The target is the molybdopterin synthase sulfur carrier subunit from Planctomycetota.

Target sequence: MVVQVLLFGPQARLVGSPSLPVEILEDRITAARVLATLAESVPQLAASLPASRLAVNHEFAESHTPIKPGDEVALIGMVSGG

Starting nanobody, numbered sequentially along the chain: QVQLVESGGGSVQAGGSLRLSCAASGVTSDLFAMGWFRQAPGKQREFVAAIFDPPGTTYYADSVKGRFTITRDNAKNTMYLQMDSLKPEDTAVYYCNADEDDEDDGPKMYWGQGTQVTVSS

Structure prediction before any mutation:
């Protein structure tokens, strides 16, 4: 499954894109799995990820929140580095 | 160049309301997101609320959810933050920001100059 993760603010600027595709080959994936994949594959976000949360379909997700095809997923940095 | 002009800050007693506005000018591409951050003295600038274009999807920090409402008038590139049931803990400089996806340079982020909100007991 490819999850398109929306970015905004400082994190979009650091990455150079308003979104990132995150490919996960598992049948069932969670918010925690998406965050782990971002940490592994996108070093530009490493410093900000501990202070970030995923939102799934307009609500901040918990670690176990499932992600389905077609879900809207966003990464929200809860603090700004300016 | 995109410029953001904030207005509506001020002083209010706890339980009161304020409405902030952020008008964007000089926009040459669509703004795919606009939002509010705030900074209290001695703290980092923290996320308050954001709105994504075009569906108007909104996100709120837990500390303001249910009390603050972000809206956007896409025709005017203007964003509003309605702040109800204000608490002294909401005292901060509020900064609007906007994100533009420039075809040549990628995402650009713009900040307003900030507007002071003071909530007294």
């Amino acid at each position: 499954m490819v999850v398109q993760v929306l970015l905004f603010g400082p994190q979009a600027r650091l990455v150079g894109s308003p979104s990132l595709p995150v490919e996960i080959l598992e049948d069932r994936i969670t918010a925690a799995r998406v965050l782990a994949t971002l940490a592994e594959s996108v070093p530009q976000l490493a410093a900000s990820l501990p202070a970030s949360r995923l939102a799934v379909n307009h609500e901040f997700a918990e670690s176990h929140t499932p992600i389905k095809p077609g879900d809207e997923v966003a990464l929200i940095g809860m603090v700004s580095g300016g | 160049q995109v410029q953001l002009v904030e207005s509506g800050g001020g002083s209010v007693q706890a339980g009161g309301s304020l409405r902030l506005s952020c008008a964007a000018s000089g926009v040459t591409s669509d703004l795919f997101a606009m939002g509010w951050f705030r900074q209290a003295p001695g703290k980092q600038r923290e996320f308050v609320a954001a709105i994504f274009d075009p569906p108007g999807t909104t996100y709120y920090a837990d500390s303001v959810k249910g009390r603050f409402t972000i809206t956007r008038d896409n025709a005017k590139n203007t964003m509003y933050l309605q702040m109800d049931s204000l608490k002294p803990e909401d005292t901060a400089v509020y900064y609007c920001n906007a994100d533009e996806d420039d075809e040549d340079d990628g995402p650009k982020m713009y900040w307003g100059q900030g507007t002071q909100v003071t909530v007294s007991s």

All structures and binding effects here come from computation rather than measurement.

Could Y59E weaken the interaction with the target?

Prediction: Yes, it likely does. In the starting design, our first reference, CDR2's Tyr59 rests against target Ala55, His58 and Ile76 and hydrogen-bonds to Glu72. The candidate has no reliable pose, plausibly because glutamate gives up the ring's packing and brings negative charge near Glu72.

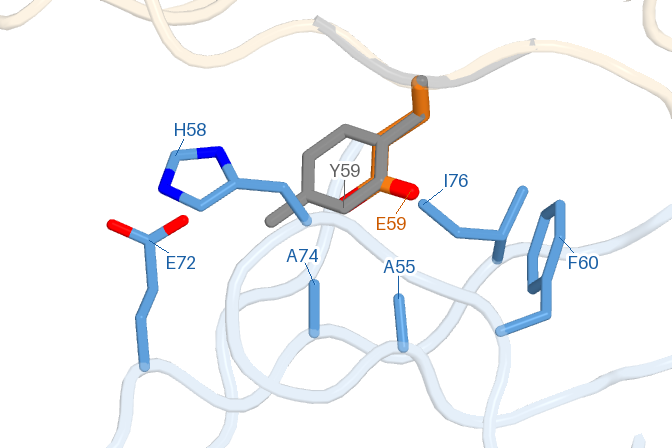
Y59E overlaid on the reference pose near target Ala55, His58, Glu72 and Ile76, with the old side chain gray, the new one orange and target residues blue. These views use one predicted model apiece and draw its polar contacts as dashes; the discussion ignores those that don't recur across predictions.

What's the verdict on D99P, D101M and G106Y together?

Prediction: Detrimental. In the reference's CDR3, Asp99 touches target Phe8 and hydrogen-bonds to the Gly9 backbone, Asp101 meets Pro18, and Gly106 grazes Gly16. Proline cannot supply that hydrogen bond, but with no dependable pose, no single mutation can be blamed.

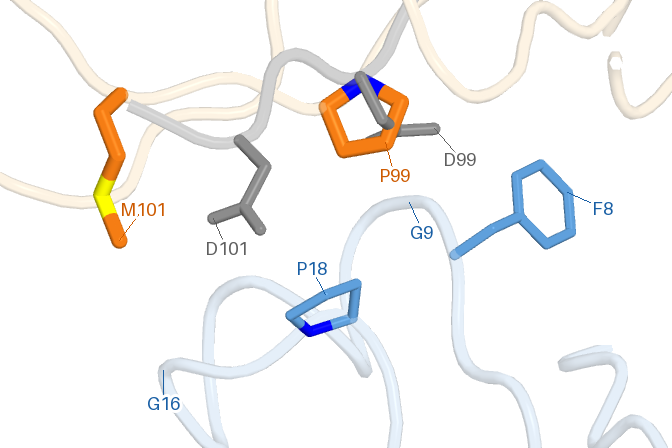
D99P and D101M overlaid on the reference pose near target Phe8, Gly9 and Pro18.

Does T57L favour binding or disfavour it?

Prediction: Neither, it seems. CDR2's Thr57 sits against target His58, and leucine also reaches Glu72. Small gains nearby may be offset by binder Tyr59 losing its hydrogen bond to Glu72. Thr57 stays.

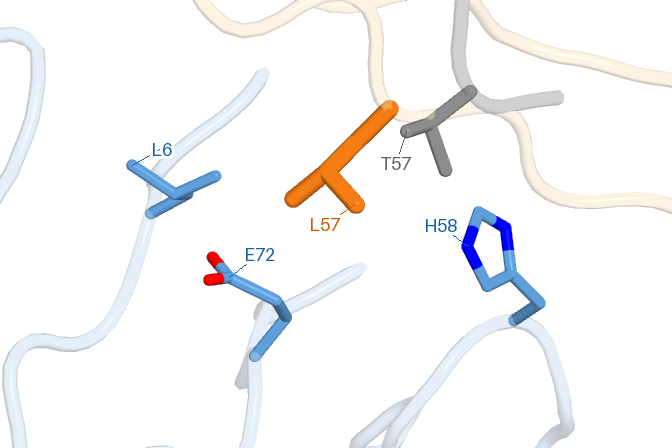
T57L beside target His58 and Glu72.

Would I regret ordering F52I, D99H and M109L together?

Prediction: Probably; binding gets worse. The binder's Phe52 and Asp99 both touch target Phe8, while Met109 covers Gly9 and Pro10. Changing so much around one target loop may be what leaves the pose uncertain.

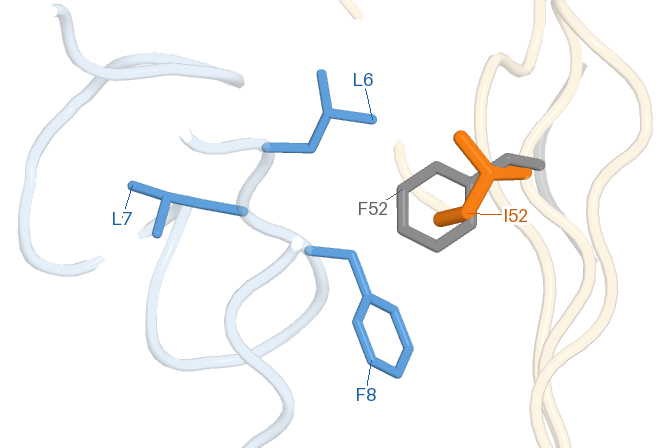
F52I overlaid on the reference pose near target Leu6, Leu7 and Phe8.

Could A33N weaken the interaction?

Prediction: Yes, that is likely. CDR1's Ala33 lies against target Phe8, and the candidate finds no convincing pose. A larger, polar side chain probably fits poorly beside that ring.

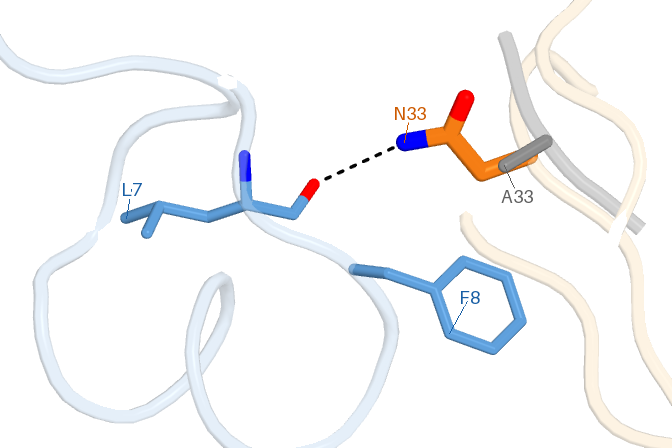
A33N beside target Leu7 and Phe8.

And the verdict on F52P, D99F and P107E?

Prediction: Detrimental. These replace the binder's Phe52 and Asp99, both at target Phe8, and Pro107, which lies along Ala12, Gly16, Ser17 and Pro18. No trustworthy pose emerges, and the individual effects can't be separated.

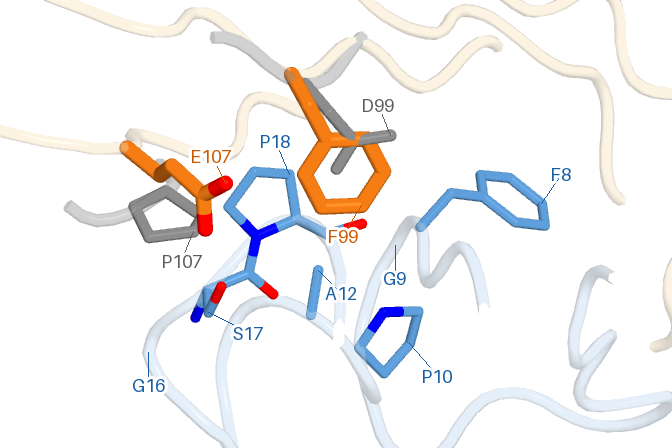
P107E and D99F overlaid on the reference pose near target Phe8, Gly9, Ala12 and Pro18.

Does T57S help binding or hinder it?

Prediction: It helps. Serine keeps threonine's contact with target His58 and adds hydrogen bonds to His58 and Glu72. Dropping the methyl group may let the hydroxyl settle between these polar loop residues, outweighing some lost packing on Phe8 and Ile76. This candidate becomes the reference.

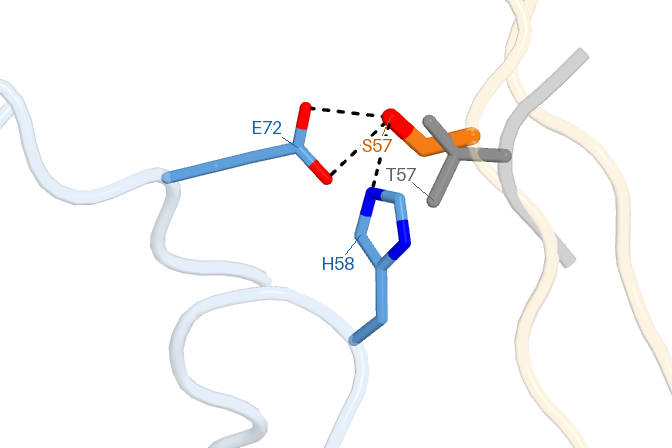
T57S beside target His58 and Glu72.

Is M109D something I'd regret ordering?

Prediction: Very probably; binding gets much worse. CDR3's Met109 now covers target Phe8, Gly9 and Pro10, and aspartate yields no reliable pose. In this reference, a short, charged side chain apparently cannot make up for the lost nonpolar contact.

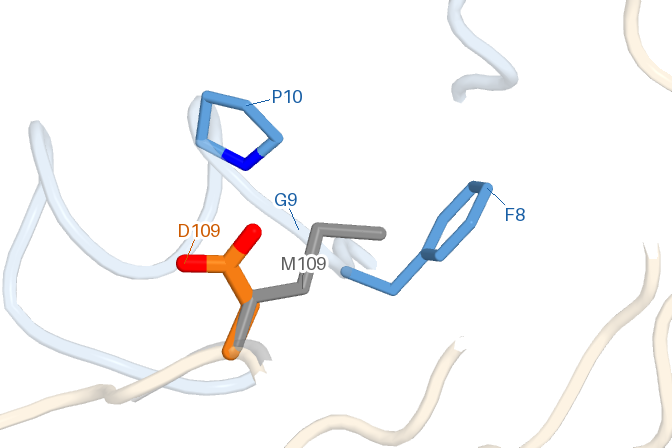
M109D overlaid on the reference pose near target Phe8, Gly9 and Pro10.

Could F52S weaken the interaction?

Prediction: Yes, it likely does. CDR2's Phe52 spans target Leu6, Phe8, Ala74 and Ile76, whereas serine reaches only Phe8. Binder Ala33 and Tyr59 pick up contacts, but serine seems too small to cover this hydrophobic patch.

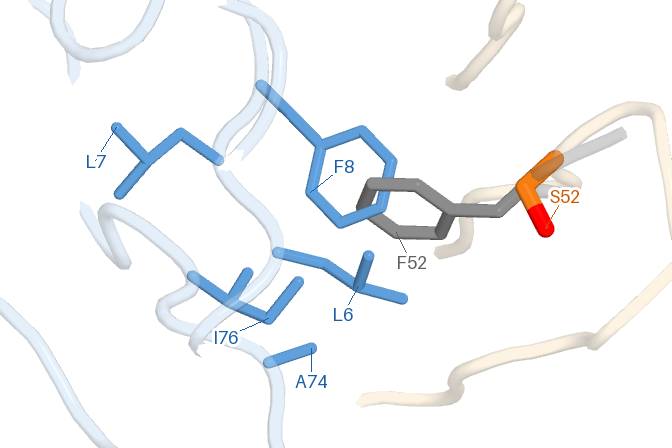
F52S beside target Leu6, Phe8, Ala74 and Ile76.

What's the verdict on P107M?

Prediction: Neutral. Methionine keeps proline's contacts with target Ala12 and Gly16 but lets go of Ser17. Binder contacts around target Phe8 reshuffle with no clear net benefit, so Pro107 stays.

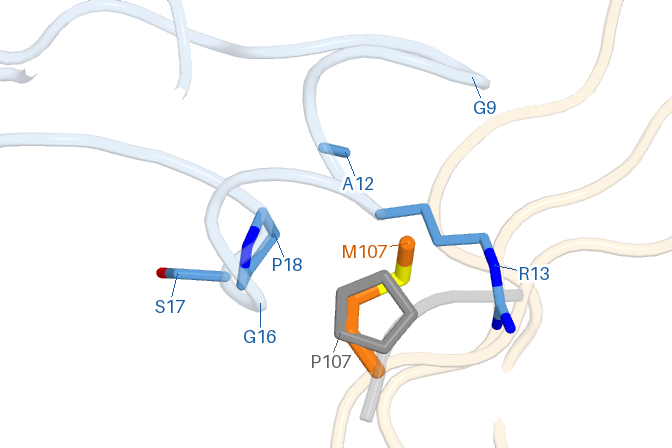
P107M beside target Ala12, Gly16 and Ser17.

Does P107V favour binding or disfavour it?

Prediction: It favours it. Valine holds on to target Ala12, Gly16 and Ser17 and adds Arg13, while the contacts around Phe8 shift again. A compact, branched side chain may fit this junction of helix and loop better than proline or the longer methionine. Val107 joins Ser57 in the reference.

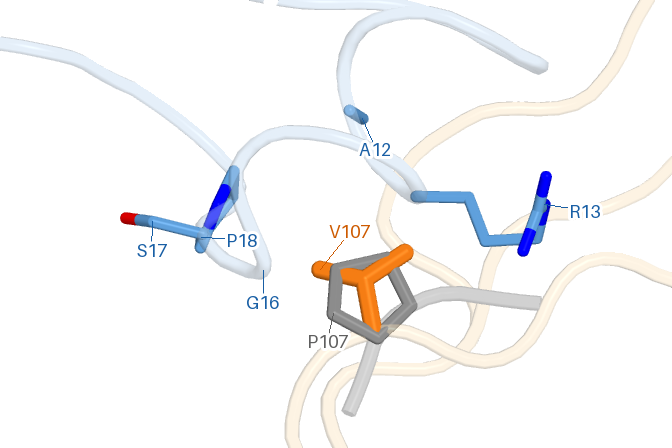
P107V beside target Ala12, Arg13, Gly16 and Ser17.

Would I regret ordering S57Y?

Prediction: Very probably; binding gets far worse. Binder Ser57 hydrogen-bonds to target His58 and Glu72, and tyrosine leaves no credible pose. Leucine was tolerated here, so the likely trouble is a long, rigid ring that crowds the site.

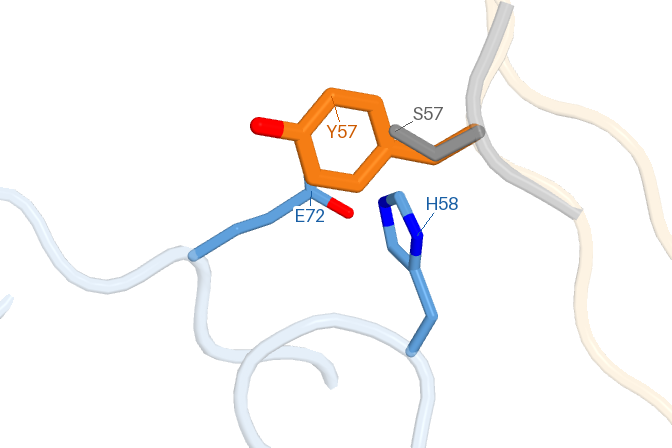
S57Y overlaid on the reference pose near target His58 and Glu72.

Could F52R, K108Y and M109D together weaken the interaction?

Prediction: Unlikely; they should strengthen it. Arg52 keeps phenylalanine's packing on target Leu6 and Phe8, reaches Pro18, and hydrogen-bonds to the backbones of Leu7 and Pro18. Asp109 retains methionine's contacts with Gly9 and Pro10 and forms a salt bridge with Arg13. Neither lysine nor tyrosine at binder position 108 makes lasting contact.

M109D alone fared badly earlier, so context evidently matters. Since Val107 arrived, position 109 has been touching target Arg13, which may give aspartate a partner. No single mutation can take the credit, and all three enter the reference.

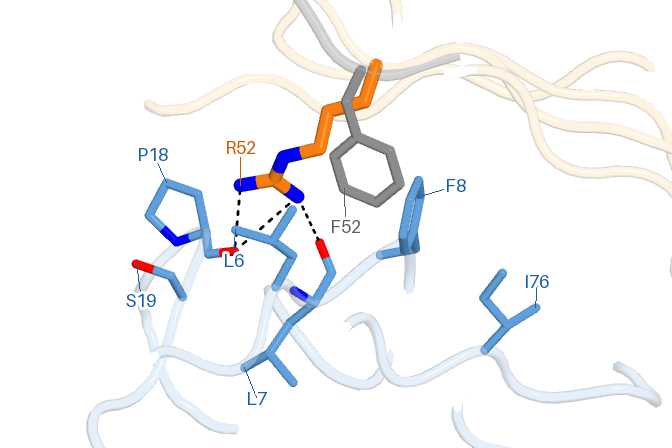
F52R beside target Leu6, Leu7, Phe8 and Pro18.

What's the verdict on T58A?

Prediction: Detrimental. The binder's Thr58, in CDR2, only brushes the target's His58, and alanine does the same. The contacts don't explain the drop.

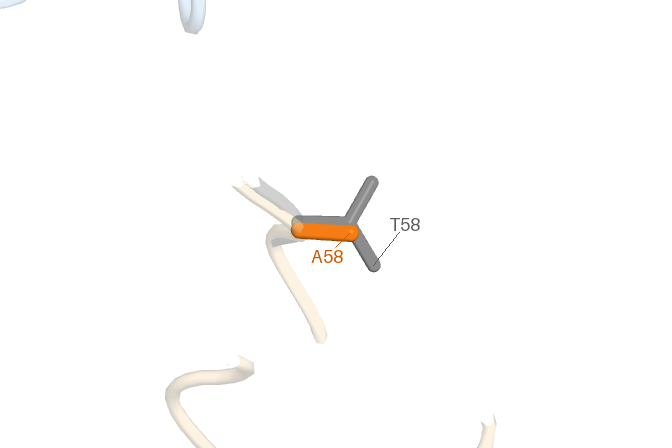
T58A, with no target residue close enough to be drawn.

Do R52Y, P55T and D101L together help binding or hinder it?

Prediction: Neither, it seems. Tyr52 preserves arginine's packing on target Leu6 and Phe8 and its hydrogen bond to the Pro18 backbone, but loses the one to Leu7. Thr55 skims target Glu72 as proline did, and Leu101 takes over aspartate's contact with Pro18. The reference stands.

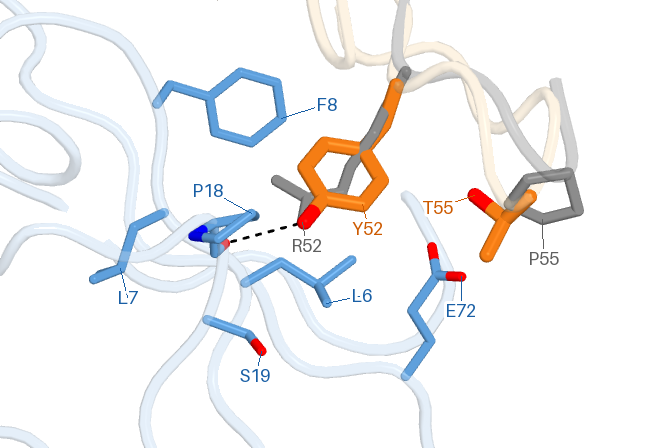
R52Y and P55T near target Leu6, Phe8, Pro18 and Glu72.

Is the combination of F32D, R52G and Y59R something I'd regret ordering?

Prediction: Very probably; binding gets much worse. It removes CDR1's Phe32 from target Pro18, Arg52 with its backbone hydrogen bonds, and the Tyr59 ring from a patch including target Phe8, Ala55 and Ile76. Losing so much at once plausibly explains why no dependable pose remains.

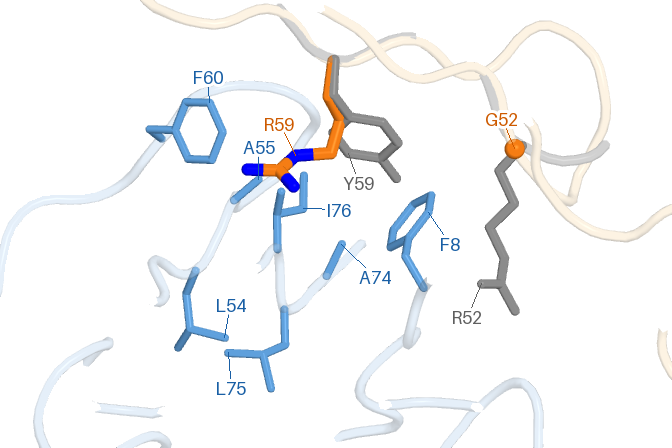
Y59R and R52G overlaid on the reference pose near target Phe8, Ala55, Ala74 and Ile76.

Could D53R, P55T and G106D together weaken the interaction?

Prediction: Unlikely; it should stay similar. Binder position 53 makes no lasting contact either way, Thr55 grazes target Glu72 as proline did, and Asp106 newly brushes Gly16. Binder Arg52 slips off Pro18 while keeping its hydrogen bonds. These mutations seem too peripheral to matter much, and none is kept.

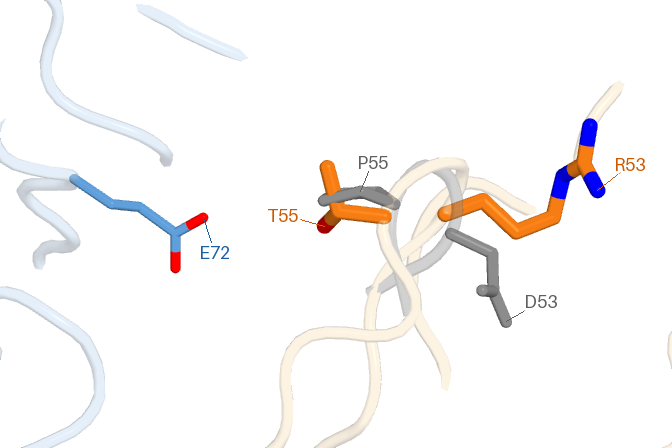
P55T and D53R, with target Glu72.

The best design overall carries F52R, T57S, P107V, K108Y and M109D. It is predicted to bind far better than the start, with a confidently modelled interface.

Final sequence: QVQLVESGGGSVQAGGSLRLSCAASGVTSDLFAMGWFRQAPGKQREFVAAIRDPPGSTYYADSVKGRFTITRDNAKNTMYLQMDSLKPEDTAVYYCNADEDDEDDGVYDYWGQGTQVTVSS

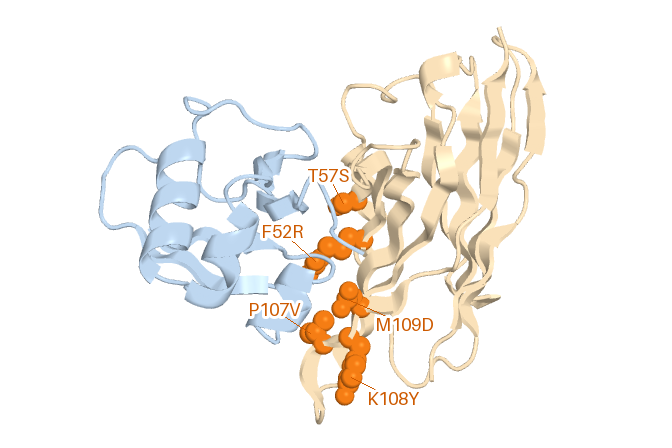
The final complex, with the target pale blue, the binder pale orange and side chains that differ from the start as orange spheres.

So what does this target want? The predictions favour surrounding its Phe8 with the binder's small Ala33 and Ala50, an aromatic Tyr59 that also hydrogen-bonds to target Glu72, and a large residue at 52. Arginine or tyrosine there can both pack and hydrogen-bond to the target's backbone. Position 57 does best with a small hydroxyl for target His58 and Glu72.

In CDR3, they favour compact Val107 against target Ala12 and Arg13, and keeping Asp99 at the Gly9 backbone. Asp109 pairs with target Arg13, but it succeeded only alongside Arg52, Val107 and Tyr108. The unmutated framework contributes too: binder Arg45 and Phe47 make backbone hydrogen bonds with target Ser80 and Met78, while Asp62 and Lys65 form salt bridges with target Arg53 and Glu59.

The predictions argue against asparagine at binder position 33, serine at 52, tyrosine at 57, alanine at 58, glutamate at 59, and introducing aspartate at 109 on its own.